# Fitting a nanobody to a strand of ribosomal protein bL21

An exposed strand poses a double chemical problem: its backbone offers hydrogen bonds that demand precise geometry, while its greasy side chains need covering without burying nearby charges. This site on large ribosomal subunit protein bL21 from Pseudomonas aeruginosa presented that problem to a series of nanobody variants. Every structure and binding outcome here was computed, and none was measured.

Target sequence: MYAVIVTGGKQHKVTEGEFLKVEKLDVATGEAIDFDRVLLVANGEDVKIGLPVVEGAKVTAEVVSHGRHDKVRIIKFRRRKHHMKRQGHRQWFTEIKITGIQA

Starting nanobody: EVQLLESGGGEVQPGGSLRLSCAASGFTVSDGIVSWYRQAPGKQREWVSIINPEGVIAYAESVKGRFTISRDNAKNTLYLQMSSLRAEDTAVYYCARWTSYKDVNVTDGSNVYWGQGTLVTVKP

Here is the predicted structure of the unmutated complex.
Amino acid sequence: MYAVIVTGGKQHKVTEGEFLKVEKLDVATGEAIDFDRVLLVANGEDVKIGLPVVEGAKVTAEVVSHGRHDKVRIIKFRRRKHHMKRQGHRQWFTEIKITGIQA
Amino acid sequence: EVQLLESGGGEVQPGGSLRLSCAASGFTVSDGIVSWYRQAPGKQREWVSIINPEGVIAYAESVKGRFTISRDNAKNTLYLQMSSLRAEDTAVYYCARWTSYKDVNVTDGSNVYWGQGTLVTVKP
């Protein structure tokens, strides 16, 4: 059984028990979170696909950690506009464990 | 009025490839849920592949890794690229467009516009 969810503007194919990194979430480590933007749920031959979301579907997860992606380098702009590199070089992520998929 | 016209079927050797096309009129393929089904002689129609407006795609397990669904919005056409074809892929292939504005289950054949089908024969 798997689902496709949207978080942080990105689609993620997920299965129960899977660990994955997503865009930073403002949820403390150890806390549960629900994803209700579910685009598809597949359980064997039973496939539900949304327009755009599958109503009533939910993916549950637990926050495992927060961190920064390594080696994110912002290429300097040739002109004087370097402001992005001062702040955006911390590509923060949240690692989650998928705890359940409800269709 | 919604119309779907499949083409590209024919005879092919095992391991061969074909690309099916479904020319659509009366709707925009990128605005709806569109899919491929097939029906082998003496069998019930079965789901093959599906794509929604967001570009989310799913395949039946029997074709996964061998078939690819896609669309060309400029031509308003849905495609099914079939490769590594086997004798059990012999069937009439149908393009389908769902009339619902909410989520759909591939096993629910109500509220669907069907094309007339195109025959694919994989020689034994």
């Amino acid at each position: 059984m798997y689902a496709v969810i949207v978080t942080g503007g990105k689609q993620h194919k997920v299965t129960e028990g899977e660990f994955l990194k997503v865009e930073k979430l403002d949820v403390a480590t150890g806390e549960a979170i629900d994803f209700d933007r579910v685009l598809l749920v597949a359980n064997g031959e039973d496939v539900k696909i949304g327009l755009p979301v599958v109503e009533g579907a939910k993916v549950t997860a637990e926050v495992v950690s927060h961190g920064r992606h390594d080696k994110v380098r912002i290429i300097k702009f040739r002109r004087r506009k370097h402001h992005m590199k001062r702040q955006g070089h911390r590509q923060w992520f949240t690692e989650i464990k998928i705890t359940g998929i409800q269709a | 009025e919604v119309q779907l016209l499949e083409s590209g079927g024919g005879e092919v050797q095992p391991g061969g490839s074909l690309r099916l096309s479904c020319a659509a009129s009366g709707f925009t393929v990128s605005d709806g849920i569109v899919s491929w089904y097939r029906q082998a002689p003496g069998k019930q129609r079965e789901w093959v592949s599906i794509i929604n407006p967001e570009g989310v795609i799913a395949y039946a397990e029997s074709v996964k890794g061998r078939f690819t669904i896609s669309r060309d919005n400029a031509k308003n056409t849905l495609y099914l690229q079939m490769s590594s074809l086997r004798a059990e892929d012999t069937a009439v292939y149908y393009c389908a467009r769902w009339t619902s504005y909410k989520d759909v289950n591939v096993t629910d054949g109500s509220n669907v516009y069907w094309g007339q089908g195109t025959l694919v024969t994989v020689k034994p």

Numbering is sequential along each chain and follows no antibody scheme. In the starting model, the binder's third binding loop, CDR3, ran alongside target residues D46 to I49. CDR1 and CDR2 gathered around target I49 and L51, while framework W47 rested against target V47. Each variant was built on the current lead, initially this starting design, and compared with it.

## 1. N105Y+V106L

With N105Y+V106L in CDR3, computed binding went down sharply. Binder N105 had hydrogen-bonded to target D46 and leaned on K48, while V106 had met target V47 through backbone pairing and packing. The variant had no reliable placement, so neither substitution could be singled out.

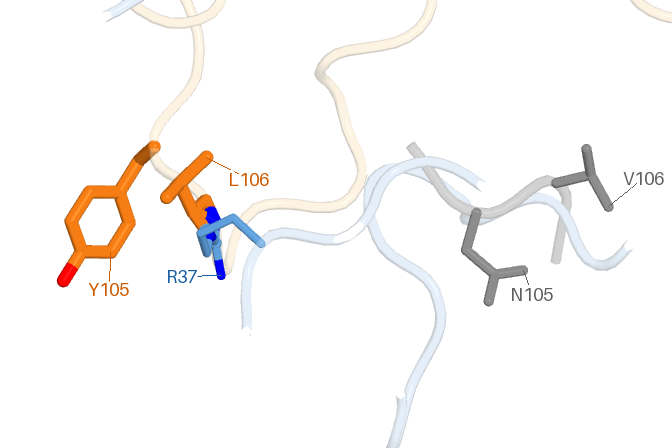
N105Y+V106L near target R37, with the old binder overlaid on the new pose, old side chains gray, new ones orange and target residues blue. These views use one predicted model apiece and draw its polar contacts as dashes; the text goes by what most predictions agree on, which may be fewer bonds.

## 2. N52W+D103V

N52W+D103V came out far behind in the prediction. In CDR2, N52 had touched target I49 and hydrogen-bonded to the G50 backbone. In CDR3, D103 had touched target V54 and bonded to the E55 backbone. Hydrophobic replacements plausibly disrupted those bonds, but their positions were uncertain.

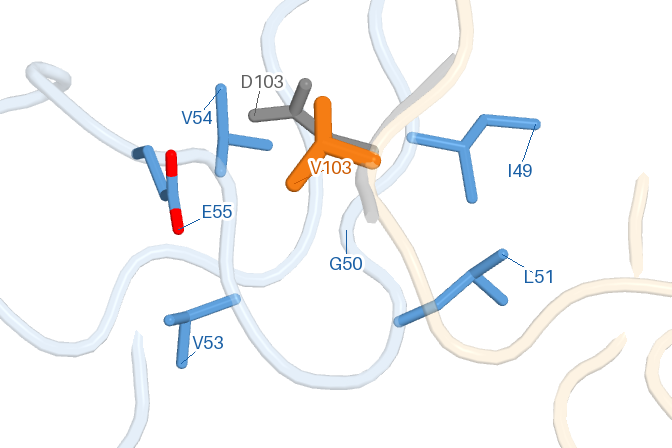
D103V beside target I49 to L51 and V53 to E55.

## 3. I33F+Y101I+V106S

I33F+Y101I+V106S was predicted to be severely damaging. I33 in CDR1 had covered target I49 and L51, and Y101 in CDR3 had grazed L51. Phenylalanine might crowd that patch, and serine offers target V47 less greasy surface, but no dependable pose emerged to test either idea.

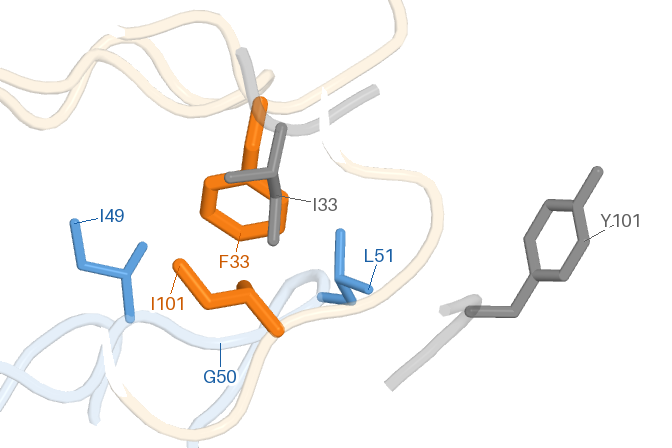
I33F and Y101I with target I49, G50 and L51.

## 4. I33L+V56A+N105Y

Predicted affinity decreased steeply with I33L+V56A+N105Y. V56 in CDR2 had nestled against target L39, L40 and I49, and the other substitutions altered partners of target L51 and D46. The binder could not be placed confidently. N105Y, shared with variant 1, was a suspect but was never isolated.

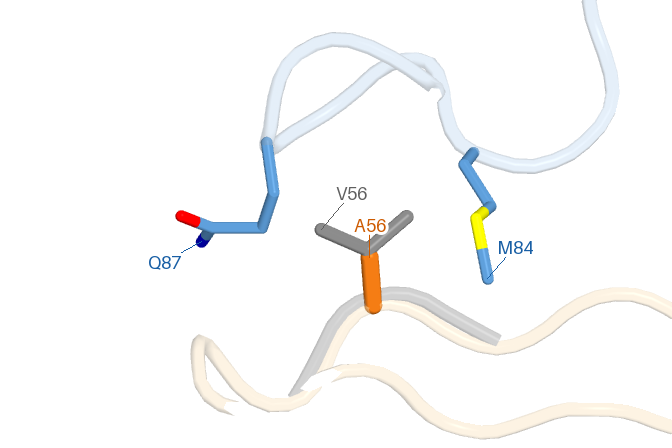
V56A near target M84 and Q87, with the old binder overlaid on the new pose.

## 5. P53L+V56L+V106F

P53L+V56L+V106F was expected to hurt badly. P53 in CDR2 had sat against target L51, and binder V56 and V106 also had hydrophobic partners. Enlarging all three may have overfilled the interface, though the new arrangement was too uncertain to tell.

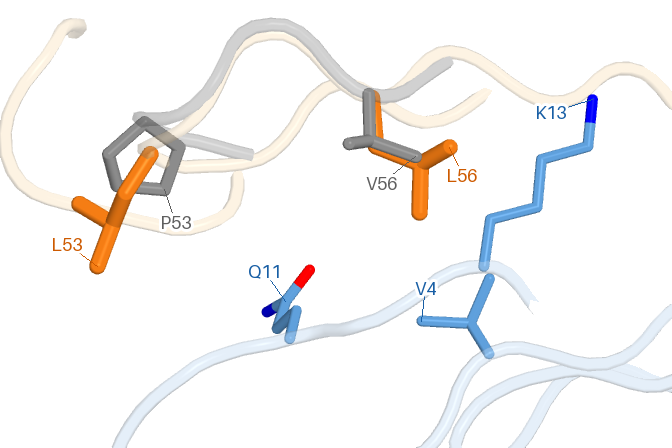
P53L and V56L near target V4, Q11 and K13, with the old binder overlaid on the new pose.

## 6. I51W

I51W alone sent computed binding far down. This CDR2 isoleucine had only brushed target I49, yet the variant had no convincing pose. Lost contact explains little here, and the bulky ring may instead have distorted the loop.

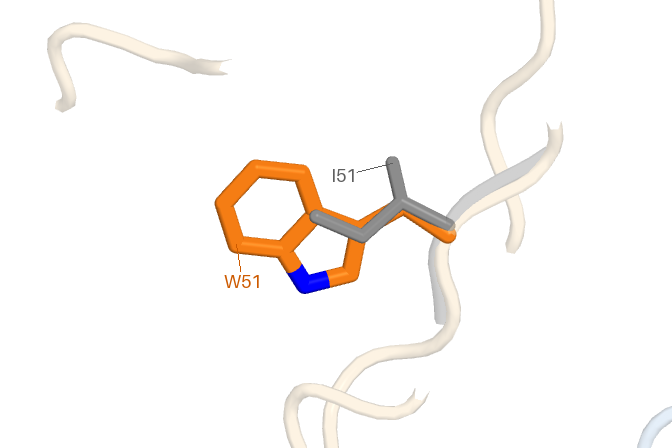
I51W, with no target residue close enough to draw.

## 7. Y101K+V104F

Y101K+V104F came out behind in the prediction. Binder K101 still skimmed target L51, and F104 kept valine's backbone bond to target I49 while adding packing there. Other contacts appeared, but binder D103 lost its bond to target E55. These mixed changes did not clearly explain the decline.

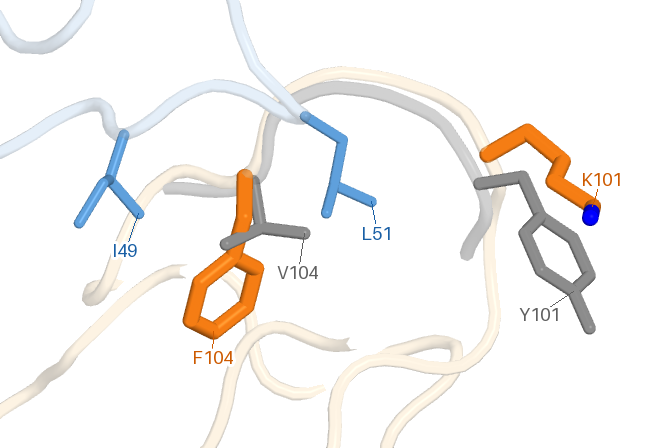
Y101K+V104F with target I49 and L51.

## 8. V104D+N105F

For V104D+N105F, predicted affinity decreased greatly, and no trustworthy pose remained. In the old arrangement, aspartate would bring a charge near greasy target I49, while phenylalanine could not replace asparagine's hydrogen bond to target D46. Either could have contributed.

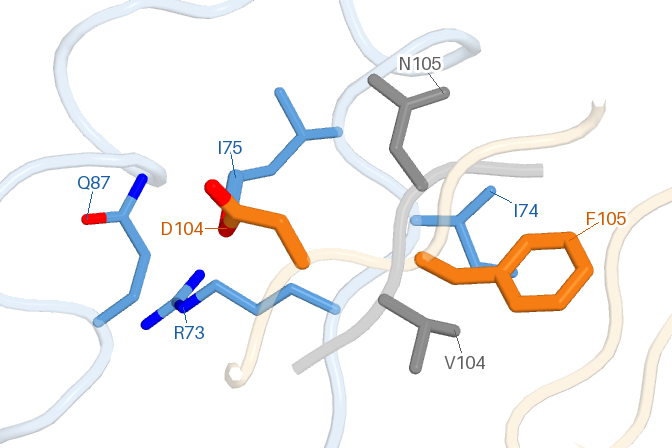
V104D+N105F near target R73, I74, I75 and Q87, with the old binder overlaid on the new pose.

## 9. D31L

D31L in CDR1 was predicted to be damaging. Both side chains only grazed target L51. Elsewhere, binder E54 gained contact with target L39, and binder K64 no longer sat near the like-charged target K13. Those seemingly helpful shifts left the result unexplained.

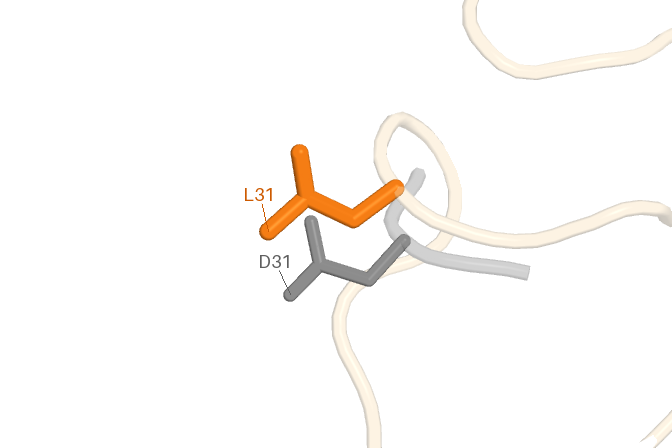
D31L, with no target residue within drawing range.

## 10. I33L+D103A

I33L+D103A was predicted to be tolerated, with little change, and was not kept. Binder L33 still covered target I49 and L51. A103 retained contact with target V54 but lost the bond to the E55 backbone, suggesting that bond was dispensable.

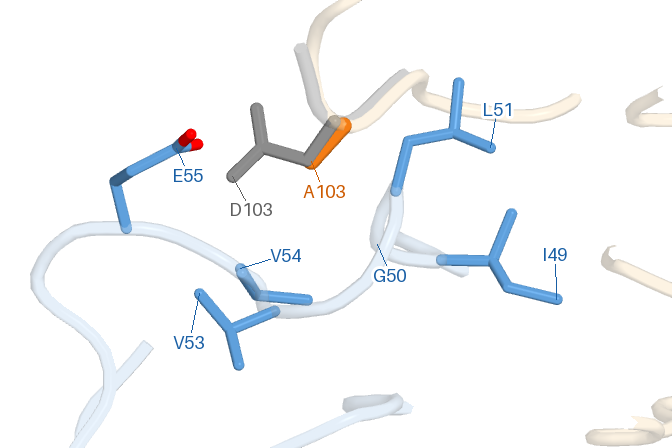
D103A with target I49 to L51 and V53 to E55.

## 11. N52Y

Computed binding went down heavily with N52Y, which left no reliable pose. As with tryptophan in variant 2, an aromatic ring probably could not reproduce the compact amide's fit against target I49 and the G50 backbone.

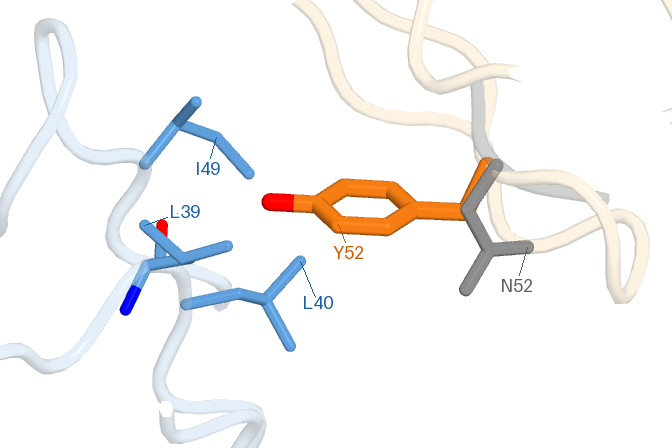
N52Y near target L39, L40 and I49, with the old binder overlaid on the new pose.

## 12. E54S+Y101R

E54S+Y101R left predicted affinity about level and was not carried forward. E54 in CDR2 had rested on target P52, whereas serine only brushed P52 and Q11. Binder R101 grazed target L51 as tyrosine had. Neither original side chain appeared essential.

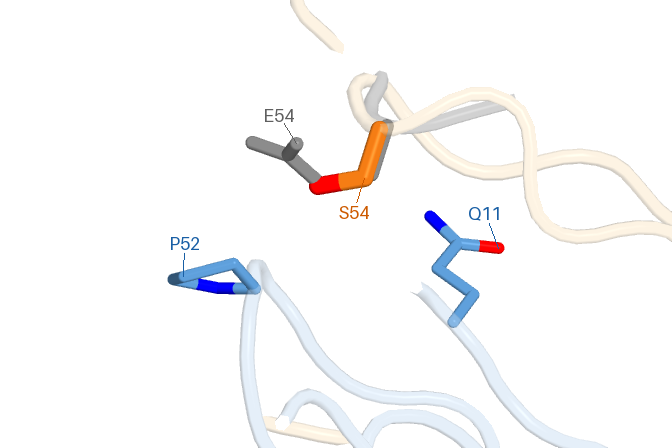
E54S with target Q11 and P52.

## 13. G32S+V56A+D103A

With G32S+V56A+D103A, computed binding went up, making this the current lead. Position 32 in CDR1 had no steady target contact before or after. Binder A56 kept target L39 but released L40 and I49, while neighbouring E54 gained contact with L39. Binder A103 stayed against target V54 without the E55 bond. Smaller side chains may have let the loops settle, but no substitution could take sole credit.

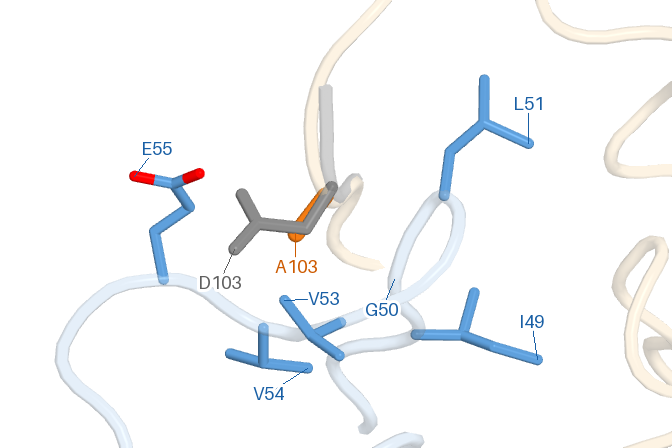
D103A alongside target I49 to L51 and V53 to E55.

## 14. G109T

G109T was predicted to be advantageous and joined the current lead. Neither glycine nor threonine at this CDR3 position made steady contact with the target. The benefit may have been indirect, since threonine restricts backbone motion more than glycine does.

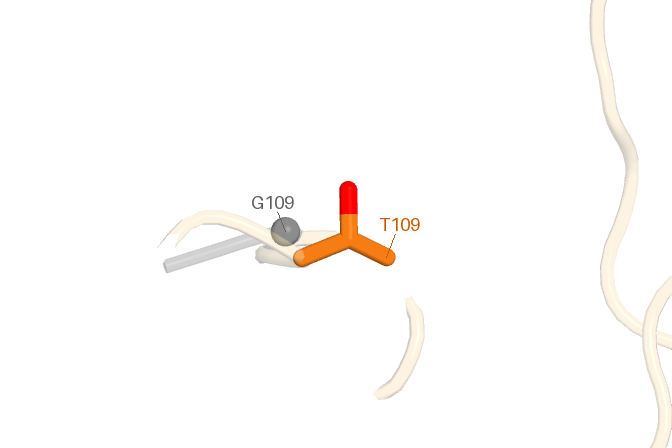
G109T, with no target residue near enough to show.

## 15. K102G

K102G came out roughly even in the prediction, so the current lead stayed. Lysine and glycine both made only glancing contact with target L51 and E55. Binder N52 gained a bond to the target P52 backbone, and E54 a salt bridge to target R37, without evident benefit.

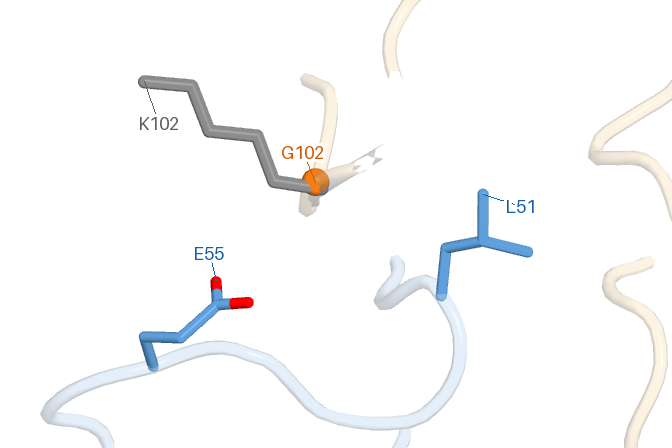
K102G with target L51 and E55.

## 16. V104L

V104L was expected to hurt substantially. The backbone bond to target I49 survived, and binder W98 and Y101 gained contacts with target I49 and L51, respectively. However, binder E54, A103 and N105 lost their respective packing against target L39, V54 and K48. Replacing valine apparently shifted how the loops sat.

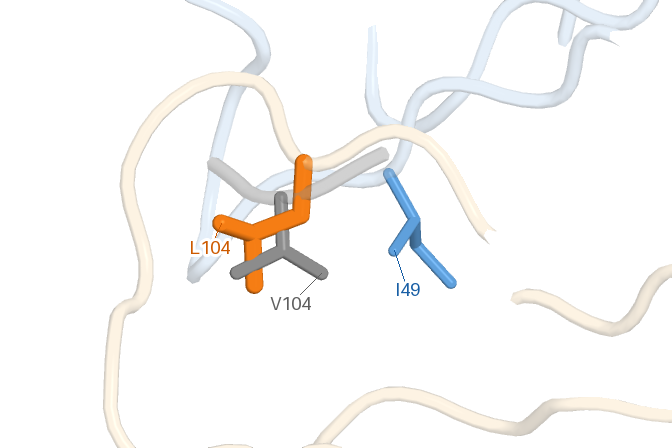
V104L beside target I49.

## 17. Y101P+K102G

Predicted affinity increased slightly with Y101P+K102G, which became the current lead. Both CDR3 positions still grazed target L51, and position 102 lost its faint contact with target E55. Since K102G alone had been neutral, proline may have helped shape the loop, by itself or together with glycine.

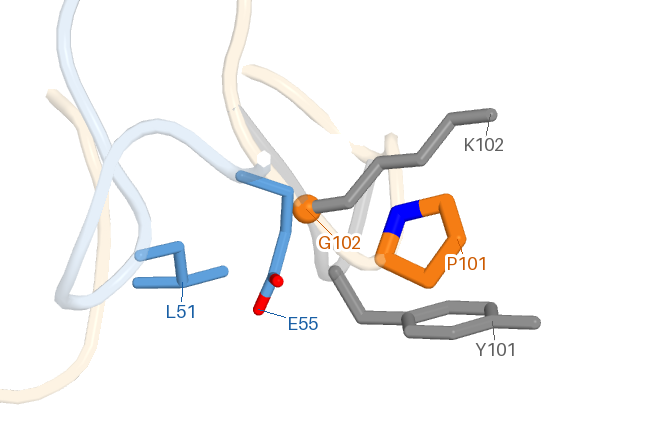
Y101P+K102G with target L51 and E55.

## 18. V104Q+V106L

V104Q+V106L fell far behind in the prediction. Backbone bonds to target I49 and V47 persisted, as did packing on V47, and framework W47 and E61 gained bonds to target E45. Yet binder N105 lost contact with target K48, as in variant 16, suggesting that backbone pairing alone was insufficient.

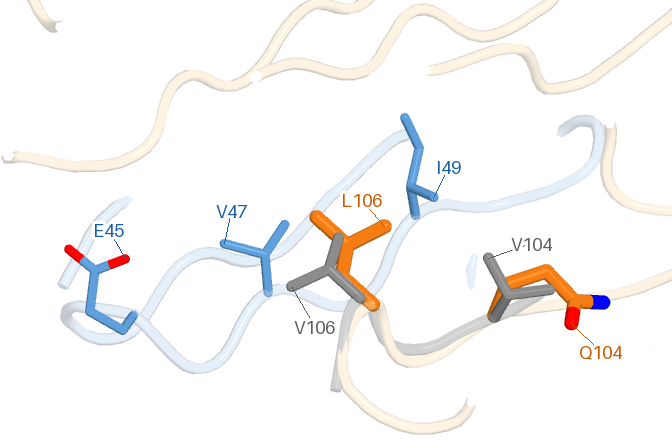
V104Q+V106L with target E45, V47 and I49.

## The final design

Variant 17 was the overall best, carrying G32S+V56A+Y101P+K102G+D103A+G109T. It came out far ahead of the start in the prediction, with a moderately confident interface.

Final nanobody: EVQLLESGGGEVQPGGSLRLSCAASGFTVSDSIVSWYRQAPGKQREWVSIINPEGAIAYAESVKGRFTISRDNAKNTLYLQMSSLRAEDTAVYYCARWTSPGAVNVTDTSNVYWGQGTLVTVKP

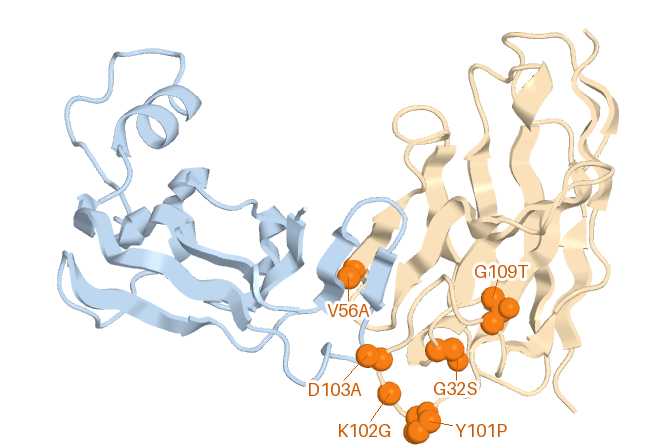
The final complex, with the target pale blue, the binder pale orange and side chains that differ from the start as orange spheres.

## What this target wants

The predictions favored a CDR3 that paired with the target strand: binder V104 and V106 made backbone bonds to target I49 and V47, while polar N105 met target D46 and K48. Every variant that altered this segment fell behind, although only V104L tested a position alone.

Around it, the favored design used modest hydrophobic side chains, binder I33, I50 and P53, to cover target I49 and L51, with framework W47 against target V47. Binder N52 supplied a compact amide for the target G50 and P52 backbones. Alanine sufficed at binder positions 56 and 103, facing target L39 and V54.

The predictions argued against aromatic rings at binder positions 51 and 52, and against even a conservative replacement of V104. They favored preserving the central contacts and adjusting the surrounding loops, with threonine at 109 and, more weakly, proline and glycine at 101 and 102.